# Designing a minibinder for a bacterial 2Fe-2S ferredoxin

A phenylalanine on a β-strand is the landmark of this site on a bacterial 2Fe-2S ferredoxin. A histidine, a tyrosine and a tryptophan accompany it, with charged residues around the edges. Every structure and effect here comes from structure prediction, with no binding measured.

Target sequence: MVGARRMTGRGAAAGALRRAGRMSQYERHVFVCDGKRCGRDGSEDVRDALKECVSRAGLKKRVRINRAGCLGQCGHGPMVVVYPEGVWYAGVDAAGGRRIGEEHLIGGRVVSALRYVAPPGDNKR

Starting binder, 84 residues: SVEEVEEEIEKMVKKNMLNFNPDNKPEIMFQSLSEAFDIMKENGYDVDDDDDDDDESDEILGRLVRLFKMYVHLVEEDDLDELV

Predicted complex (target, then binder):
């Protein structure tokens, strides 16, 4: 029955702090498709290459490599997407994963040769 | 359920993207990712280990990425009103 009058002051500022603090250790998120088609095309090897690169560069606390299910782009895989930039890569094999790790994740440069312009919606082949 | 988590995430992303402009794109994307992982964790999905092999978490993240692609496309074409 005690009122909450003494505990006011937790408005939008508290919400903003909550958001900023939960994932603040990561500055970049990388998603590697692991849908059925991408898995057959070797997406696990791509993920491993990216994780090895991030680990060797000391970036494990700043760059998170994530699995994601189907990205709706079957036939263009393996796919890699990098946020917050929103850059999509297609046809990525293990060597491509190492290039993305070295050039984009470490060097800050998009790997133009692998870049894919994803259309709105699905784009399957 | 996965569907309930996906719906909650979609509502959050729609809300964040309504505040989007070209100057805050990286911040909006980072904020939306952080909130999506919080929603998944609060609903019992294991998002603390990046070696997770949970098929439901993978499905949710795949849909999140496809949702981001859709919103970035609509914002760049100034069509956000069609999603409200």
């Amino acid at each position: 029955m005690v009122g909450a009058r003494r505990m006011t002051g937790r408005g939008a500022a508290a919400g903003a702090l909550r958001r900023a603090g939960r994932m603040s250790q990561y500055e970049r998120h990388v998603f590697v498709c692991d849908g059925k088609r991408c898995g057959r095309d070797g997406s696990e090897d791509v993920r491993d290459a990216l994780k090895e690169c991030v680990s060797r560069a000391g970036l494990k606390k700043r760059v998170r490599i994530n699995r994601a299910g189907c990205l709706g782009q079957c036939g263009h895989g393996p796919m890699v997407v990098v946020y917050p930039e929103g850059v999509w890569y297609a046809g990525v094999d293990a060597a491509g994963g190492r290039r993305i790790g070295e050039e984009h994740l470490i060097g800050g440069r998009v790997v133009s040769a692998l870049r894919y312009v994803a259309p709105p919606g699905d784009n399957k082949r | 359920s996965v569907e309930e988590v996906e719906e909650e995430i979609e509502k959050m992303v729609k809300k964040n993207m309504l505040n989007f402009n070209p100057d805050n794109k990286p911040e909006i994307m980072f904020q939306s990712l952080s909130e999506a992982f919080d929603i998944m964790k609060e609903n019992g999905y294991d998002v603390d280990d990046d070696d997770d092999d949970d098929d439901e978490s993978d499905e949710i993240l795949g849909r999140l990425v496809r949702l981001f692609k859709m919103y970035v496309h609509l914002v760049e074409e100034d069509d956000l009103d069609e999603l409200v």

The binder meets the target through helix 2, helix 3 and the acidic loop between them. Each mutant is built on and compared with the incumbent, the best design so far.

## Q31R+F37Q+D50I

In the binder, F37 rests on target M23 and H29, D50 forms a salt bridge with target K51, and Q31 has no steady partner. Predicted affinity falls sharply. No reliable pose emerges, but losing an aromatic contact and a charge pair together could be the cause.

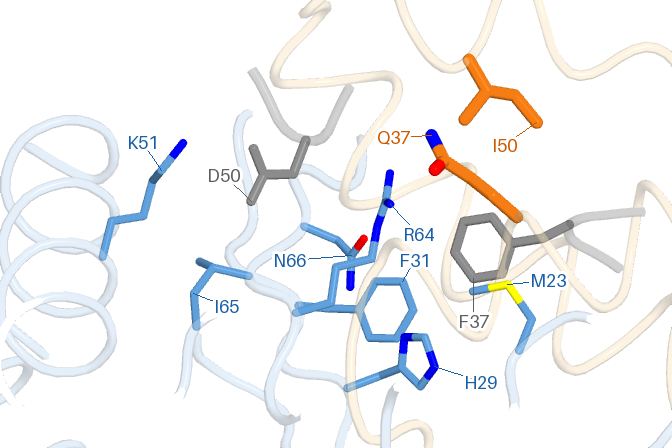
F37Q and D50I overlaid on the incumbent's pose near target M23, H29 and K51, with old side chains gray, new ones orange and target residues blue. In every panel, a dashed line is a polar contact in that particular model; the text goes by what most predictions agree on, which may be fewer bonds.

## F30D+Q31L+F68Y

Binder F30 grazes target S24 and Y26, Q31 is free, and F68 lies against target Y83. The modelled interaction gets much weaker, and the placement is uncertain. Both phenylalanines become more polar, which may suit this surface poorly.

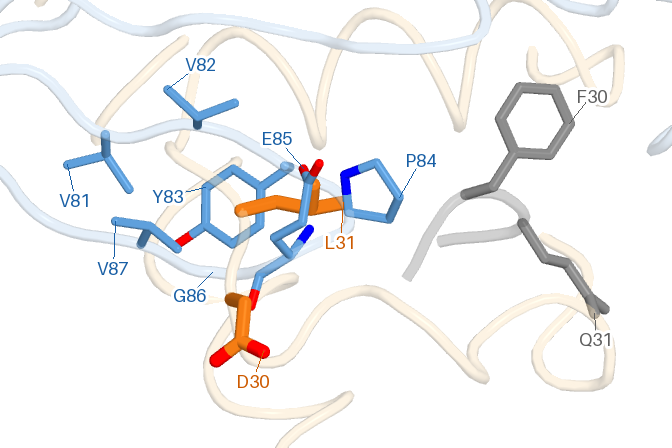
F30D and Q31L on the incumbent's pose, with target Y83, P84 and E85.

## P26D+E35K+D38S

Of these binder residues, only P26 has a steady contact, with target P84. The mutant is expected to be a far weaker binder. D26 still reaches P84, but the pose shifts and binder M29 loses that proline. A carboxylate may be unwelcome so near target E85.

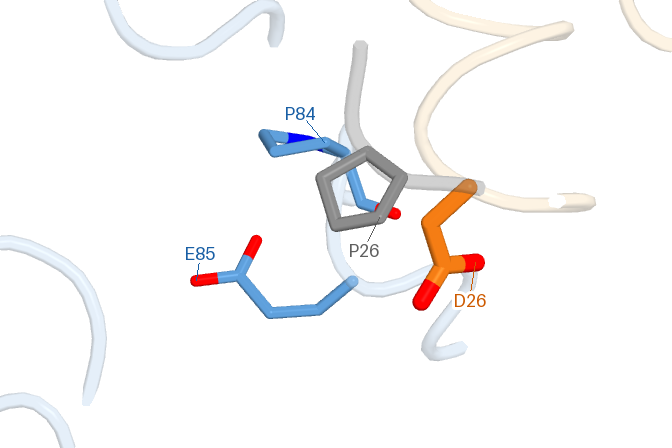
P26D beside target P84 and E85.

## F30L+D50E+F68M

Binder F30 only brushes the target, D50 pairs with target K51, and F68 contacts target Y83. Predicted affinity rises, and this mutant becomes the incumbent.

L30 settles against target E27 and P84, while M68 keeps the Y83 contact. E50 scarcely reaches K51, but binder D53 gains a salt bridge to target R67. A better fit for leucine is plausible, though the three substitutions cannot be separated.

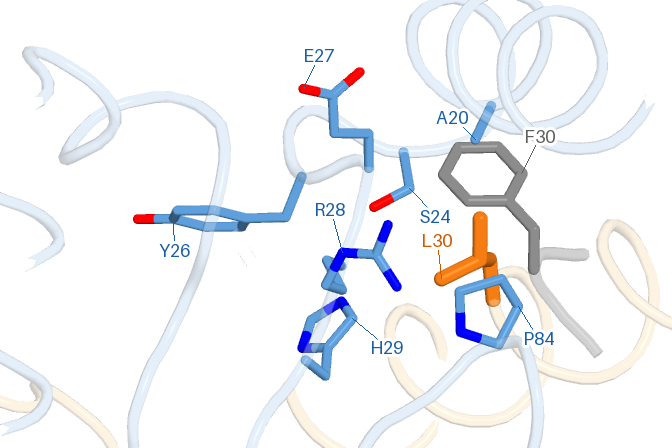
F30L among target Y26, E27, H29 and P84.

## M29L+K69H

Binder M29 covers target Y83 and P84. Binder K69 lies on target W88 and A118 and hydrogen-bonds to the backbone from P119 to G121. Predicted affinity is essentially unchanged, so the incumbent stays. L29 gives up P84, while H69 keeps the packing and bonds to the A118 and P119 backbone, apparently a workable alternative.

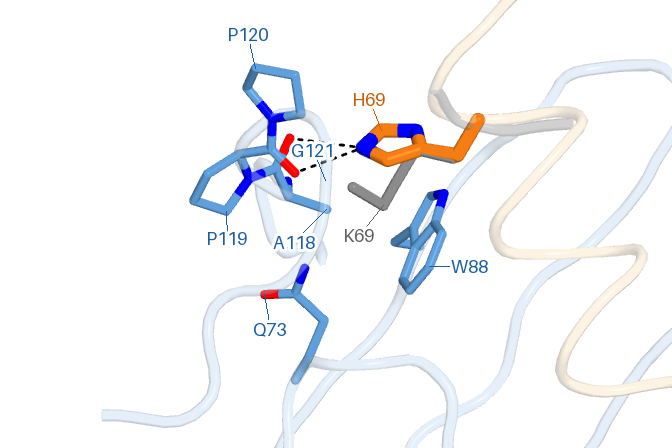
K69H with target W88, A118 and P119.

## L33D+E50Q+R66F

Binder L33 nestles among target H29, F31 and Y83, and E50 skims target K51. Binder R66 contacts target L71 and bonds to the C70 backbone. The modelled interaction gets far weaker.

The binder adopts a different pose, with D33 at target S24, Q50 making backbone hydrogen bonds and F66 on target F31 and W88. Burying a charge among aromatic rings is costly, which may explain the move.

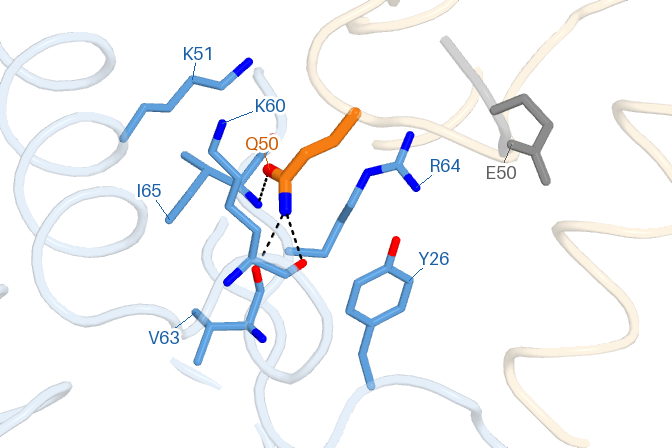
E50Q near target K51, K60, V63 and I65, with the old binder overlaid on the new pose.

## L33N+G62S

Binder L33 occupies that aromatic cluster, and G62 lightly touches the target loop from A68 to L71. Predicted affinity drops steeply, with no dependable pose. Asparagine is about leucine's size but polar, so it probably suits the rings badly. Serine may also crowd the loop.

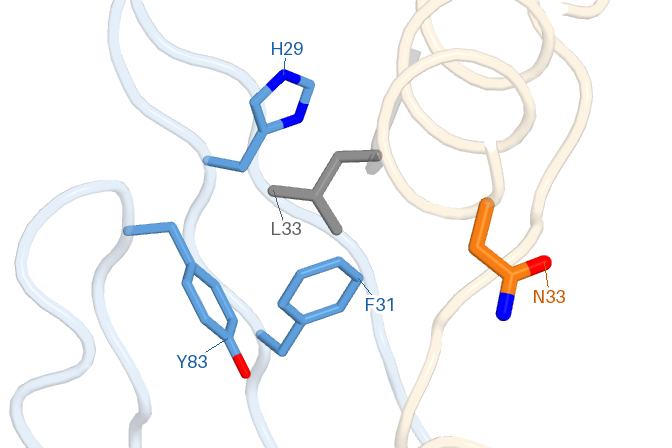
L33N on the incumbent's pose, facing target H29, F31 and Y83.

## D58Y+V65M+R66I

Binder D58 shares a backbone hydrogen bond with target G69. Binder V65 sits on target F31, L71, V81 and W88, and R66 meets target C70 and L71. The modelled interaction holds about level, and the incumbent remains.

Y58 adds target R67, M65 adds Y83, and I66 reaches G121 and D122. These gains may be offset by losing the bond to C70 and the contact between binder L61 and target N66.

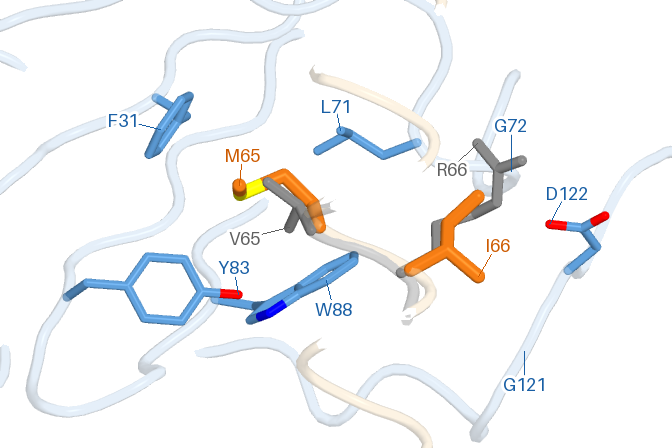
V65M and R66I near target F31, L71 and W88, with the old binder overlaid on the new pose.

## L30F+D51E+L61I

Binder L30 contacts target E27 and P84, D51 grazes target R47, and L61 rests on target F31, N66 and A68. This mutant is expected to be a weaker binder. F30 adds target H29, but E51 has no steady partner and I61 loses N66. The contacts do not single out a cause.

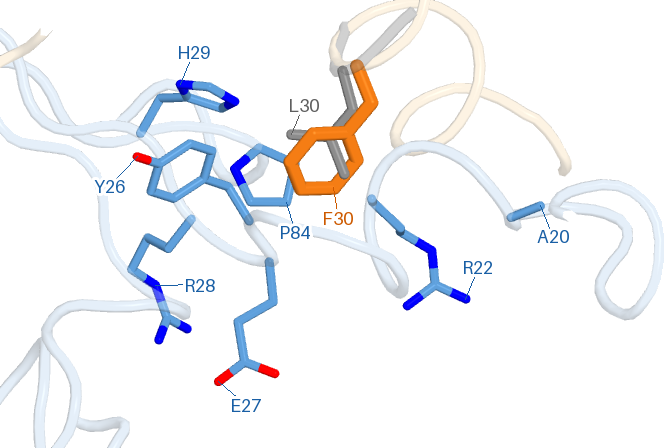
L30F beside target E27, H29 and P84.

## E27A+L33P+K69E

Binder E27 has no regular partner, L33 lies on the aromatic cluster, and K69 bonds to the target's P119–G121 backbone. Predicted affinity falls heavily, and the model cannot place the binder with confidence. Proline probably disrupts helix 2, and glutamate cannot donate lysine's hydrogen bonds.

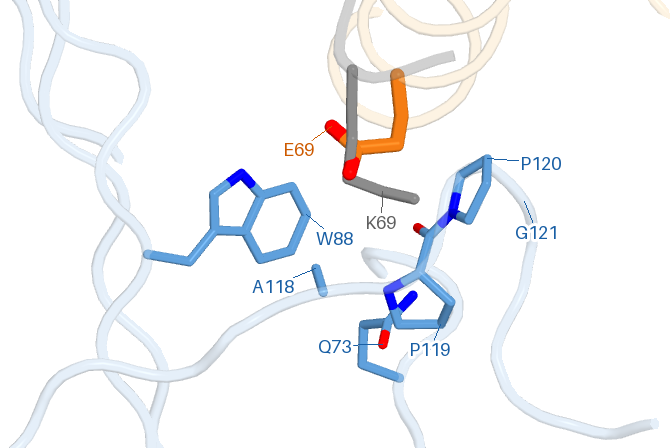
K69E on the incumbent's pose, near target W88 and P119 to G121.

## D49Y+D53P+L61K

Binder D49 is unengaged, D53 pairs with target R67, and L61 leans on target F31, N66 and A68. The modelled interaction gets much weaker, leaving no trustworthy pose. Likely contributors are the missing salt bridge and a charge placed against F31.

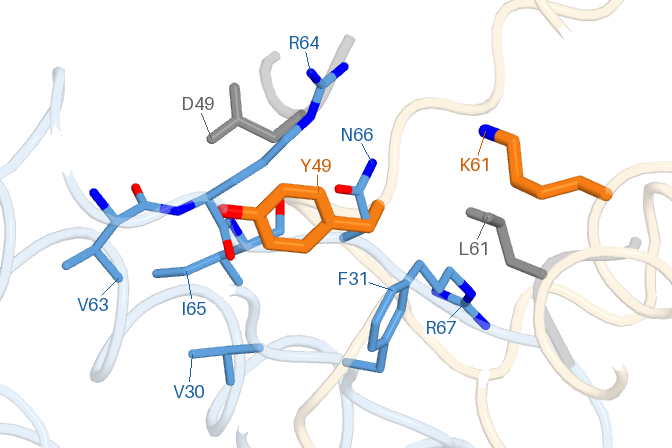
D49Y and L61K on the incumbent's pose, with target F31, R64, N66 and R67.

## K25V+K69I

Binder K25 just reaches target E85, while K69 combines packing on target W88 and A118 with bonds to the nearby backbone. Predicted affinity falls. V25 has no steady contact, I69 keeps only W88, and binder M29 slips off target P84. Isoleucine's lack of a side-chain hydrogen-bond donor may be part of the cost.

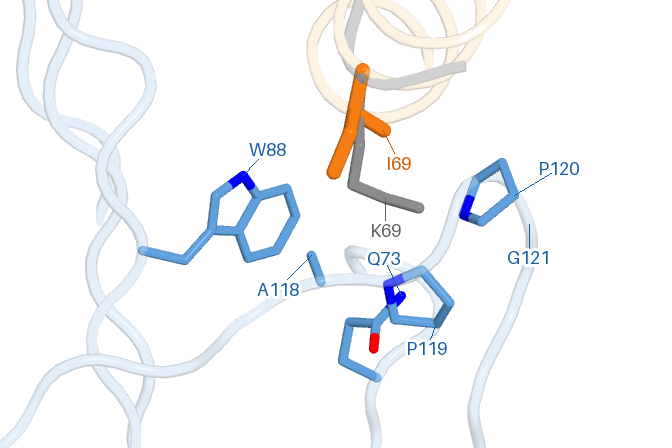
K69I near target W88, A118 and P119.

## D49R+E50A+L61V

Binder D49 is free, E50 brushes target K51, and L61 contacts target F31, N66 and A68. Predicted affinity hardly moves, so nothing is carried forward.

Neither R49 nor A50 finds a steady partner, and V61 keeps F31 and A68. The loop trades a backbone bond to target R64 for one to R67. Since valine also loses N66, that loss alone seems unlikely to explain the earlier result with isoleucine.

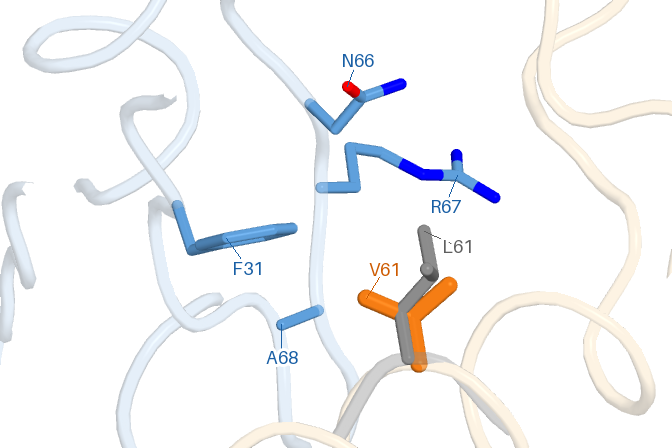
L61V with target F31, N66 and A68.

## Q31S+D58K

Binder Q31 has no steady contact, and D58 holds target G69 backbone to backbone. The modelled interaction gets stronger, making this the new incumbent.

K58 keeps that bond, lies along target R67 and A68, and forms a salt bridge with target D34. In the starting design, D58 sat close to that like charge. The reversal is the likeliest explanation, although S31, still without a partner, could act indirectly.

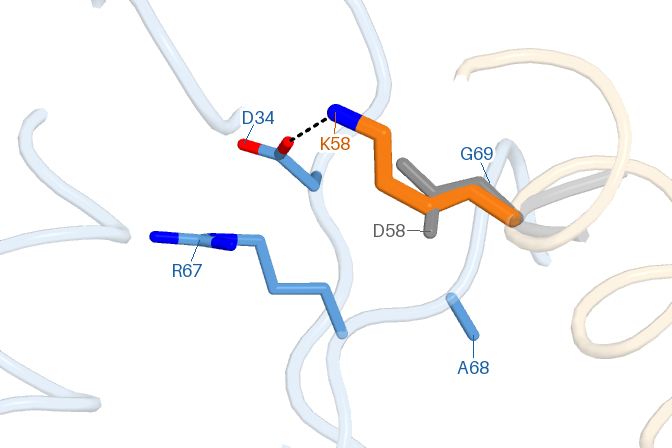
D58K with target D34, R67, A68 and G69.

## L33T+K58Y+G62H

Binder L33 contacts target H29, F31 and Y83, K58 pairs with target D34, and G62 skims the target's A68–L71 loop. The mutant is expected to be a much weaker binder.

T33 hydrogen-bonds to H29 but loses F31, Y58 gives up the salt bridge, and H62 presses against G69 and C70. New hydrogen bonds, including those to the D34 and C70 backbone, apparently cannot compensate.

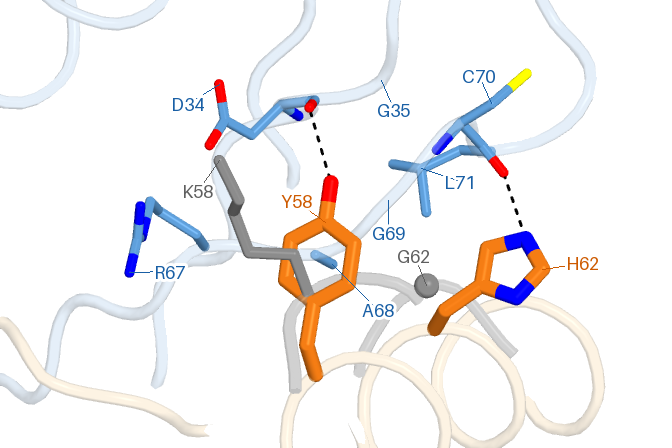
K58Y and G62H near target D34, G69 and C70.

## L30R+L33Y+D53Y

Binder L30 sits on target E27 and P84, L33 on the aromatic cluster, and D53 against target R67. Predicted affinity falls.

R30 loses P84 and Y33 loses F31. Y53 exchanges the salt bridge for hydrogen bonds to target R64 and N66, while binder E50 pairs with R64. The lost nonpolar packing may outweigh these polar gains.

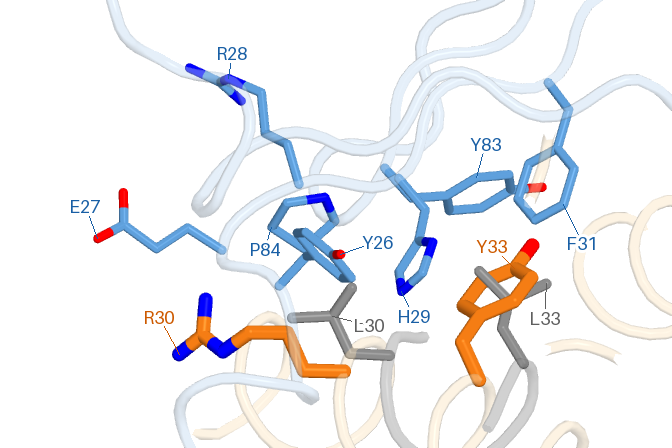
L33Y and L30R with target E27, F31, Y83 and P84.

## K41R+L67F+K69H

Binder K41 and L67 have no steady contacts, and in this incumbent K69 touches only target W88. The modelled interaction gets stronger, and the mutant takes over.

H69 adds target A118 and bonds to the A118 and P119 backbone, while binder R66 gains a salt bridge to target D122. R41 and F67 remain unengaged. Histidine may help here by restoring bonds that lysine still made when K69H was first tried, but the accompanying substitutions also differ.

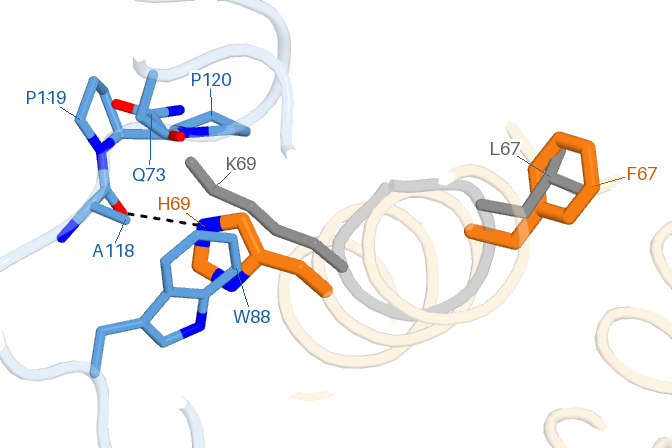
K69H and L67F near target W88, A118 and P119.

## P26A+E27N

Binder P26 rests on target P84, and E27 has no steady partner. Predicted affinity stays about the same, as does the incumbent. A26 keeps P84 and N27 stays free, suggesting that a small nonpolar residue suffices at 26.

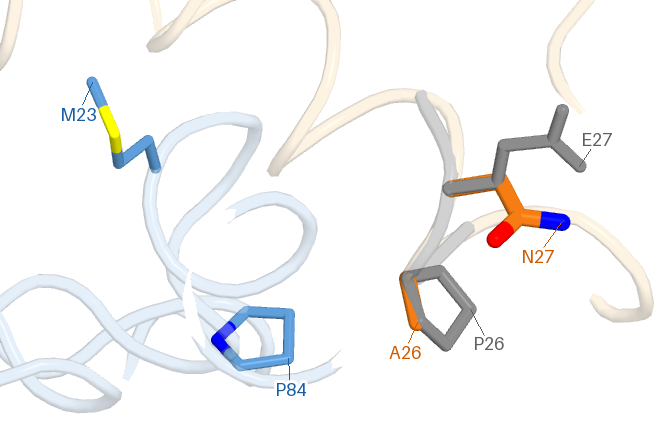
P26A and E27N with target M23 and P84.

## The resulting design

The best design carries F30L+Q31S+K41R+D50E+D58K+L67F+F68M+K69H. Its modelled interface is confident, and it is expected to be a far stronger binder than the starting design.

Final sequence: SVEEVEEEIEKMVKKNMLNFNPDNKPEIMLSSLSEAFDIMRENGYDVDDEDDDDDESKEILGRLVRFMHMYVHLVEEDDLDELV

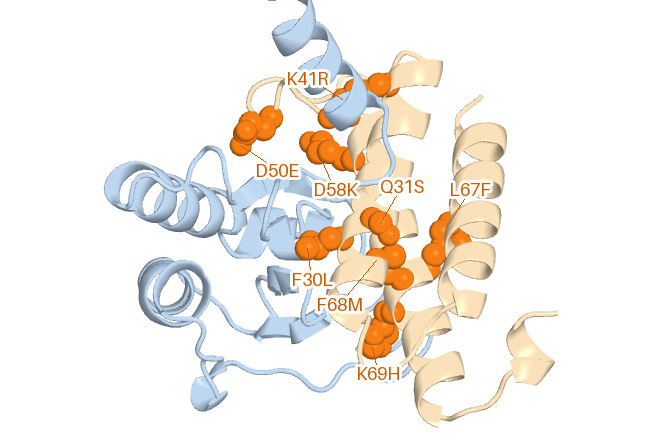
The final complex, with the target pale blue, the binder pale orange and changed side chains as orange spheres.

## What this target wants

The predictions favor a nonpolar core, with binder L33, F37, L61 and V65 around target F31, and P26, M29, L30 and M68 over target Y83 and P84. Leucine looks best at 33, since every mutant replacing it loses predicted affinity, though each has other substitutions too. There seems to be room for alanine at 26, valine at 61 and methionine at 65.

At the rim, they favor lysine at binder 58 for target D34, aspartate at 53 for target R67, and arginine at 66 for target D122. Position 69 seems to suit a residue such as histidine that can lie on target W88 and donate hydrogen bonds to the nearby backbone.

The modelled results argue against charged or polar residues in the core, proline within helix 2 at 33, and enlarging binder G62 beside the target loop. Extra contacts alone do not reliably raise predicted affinity.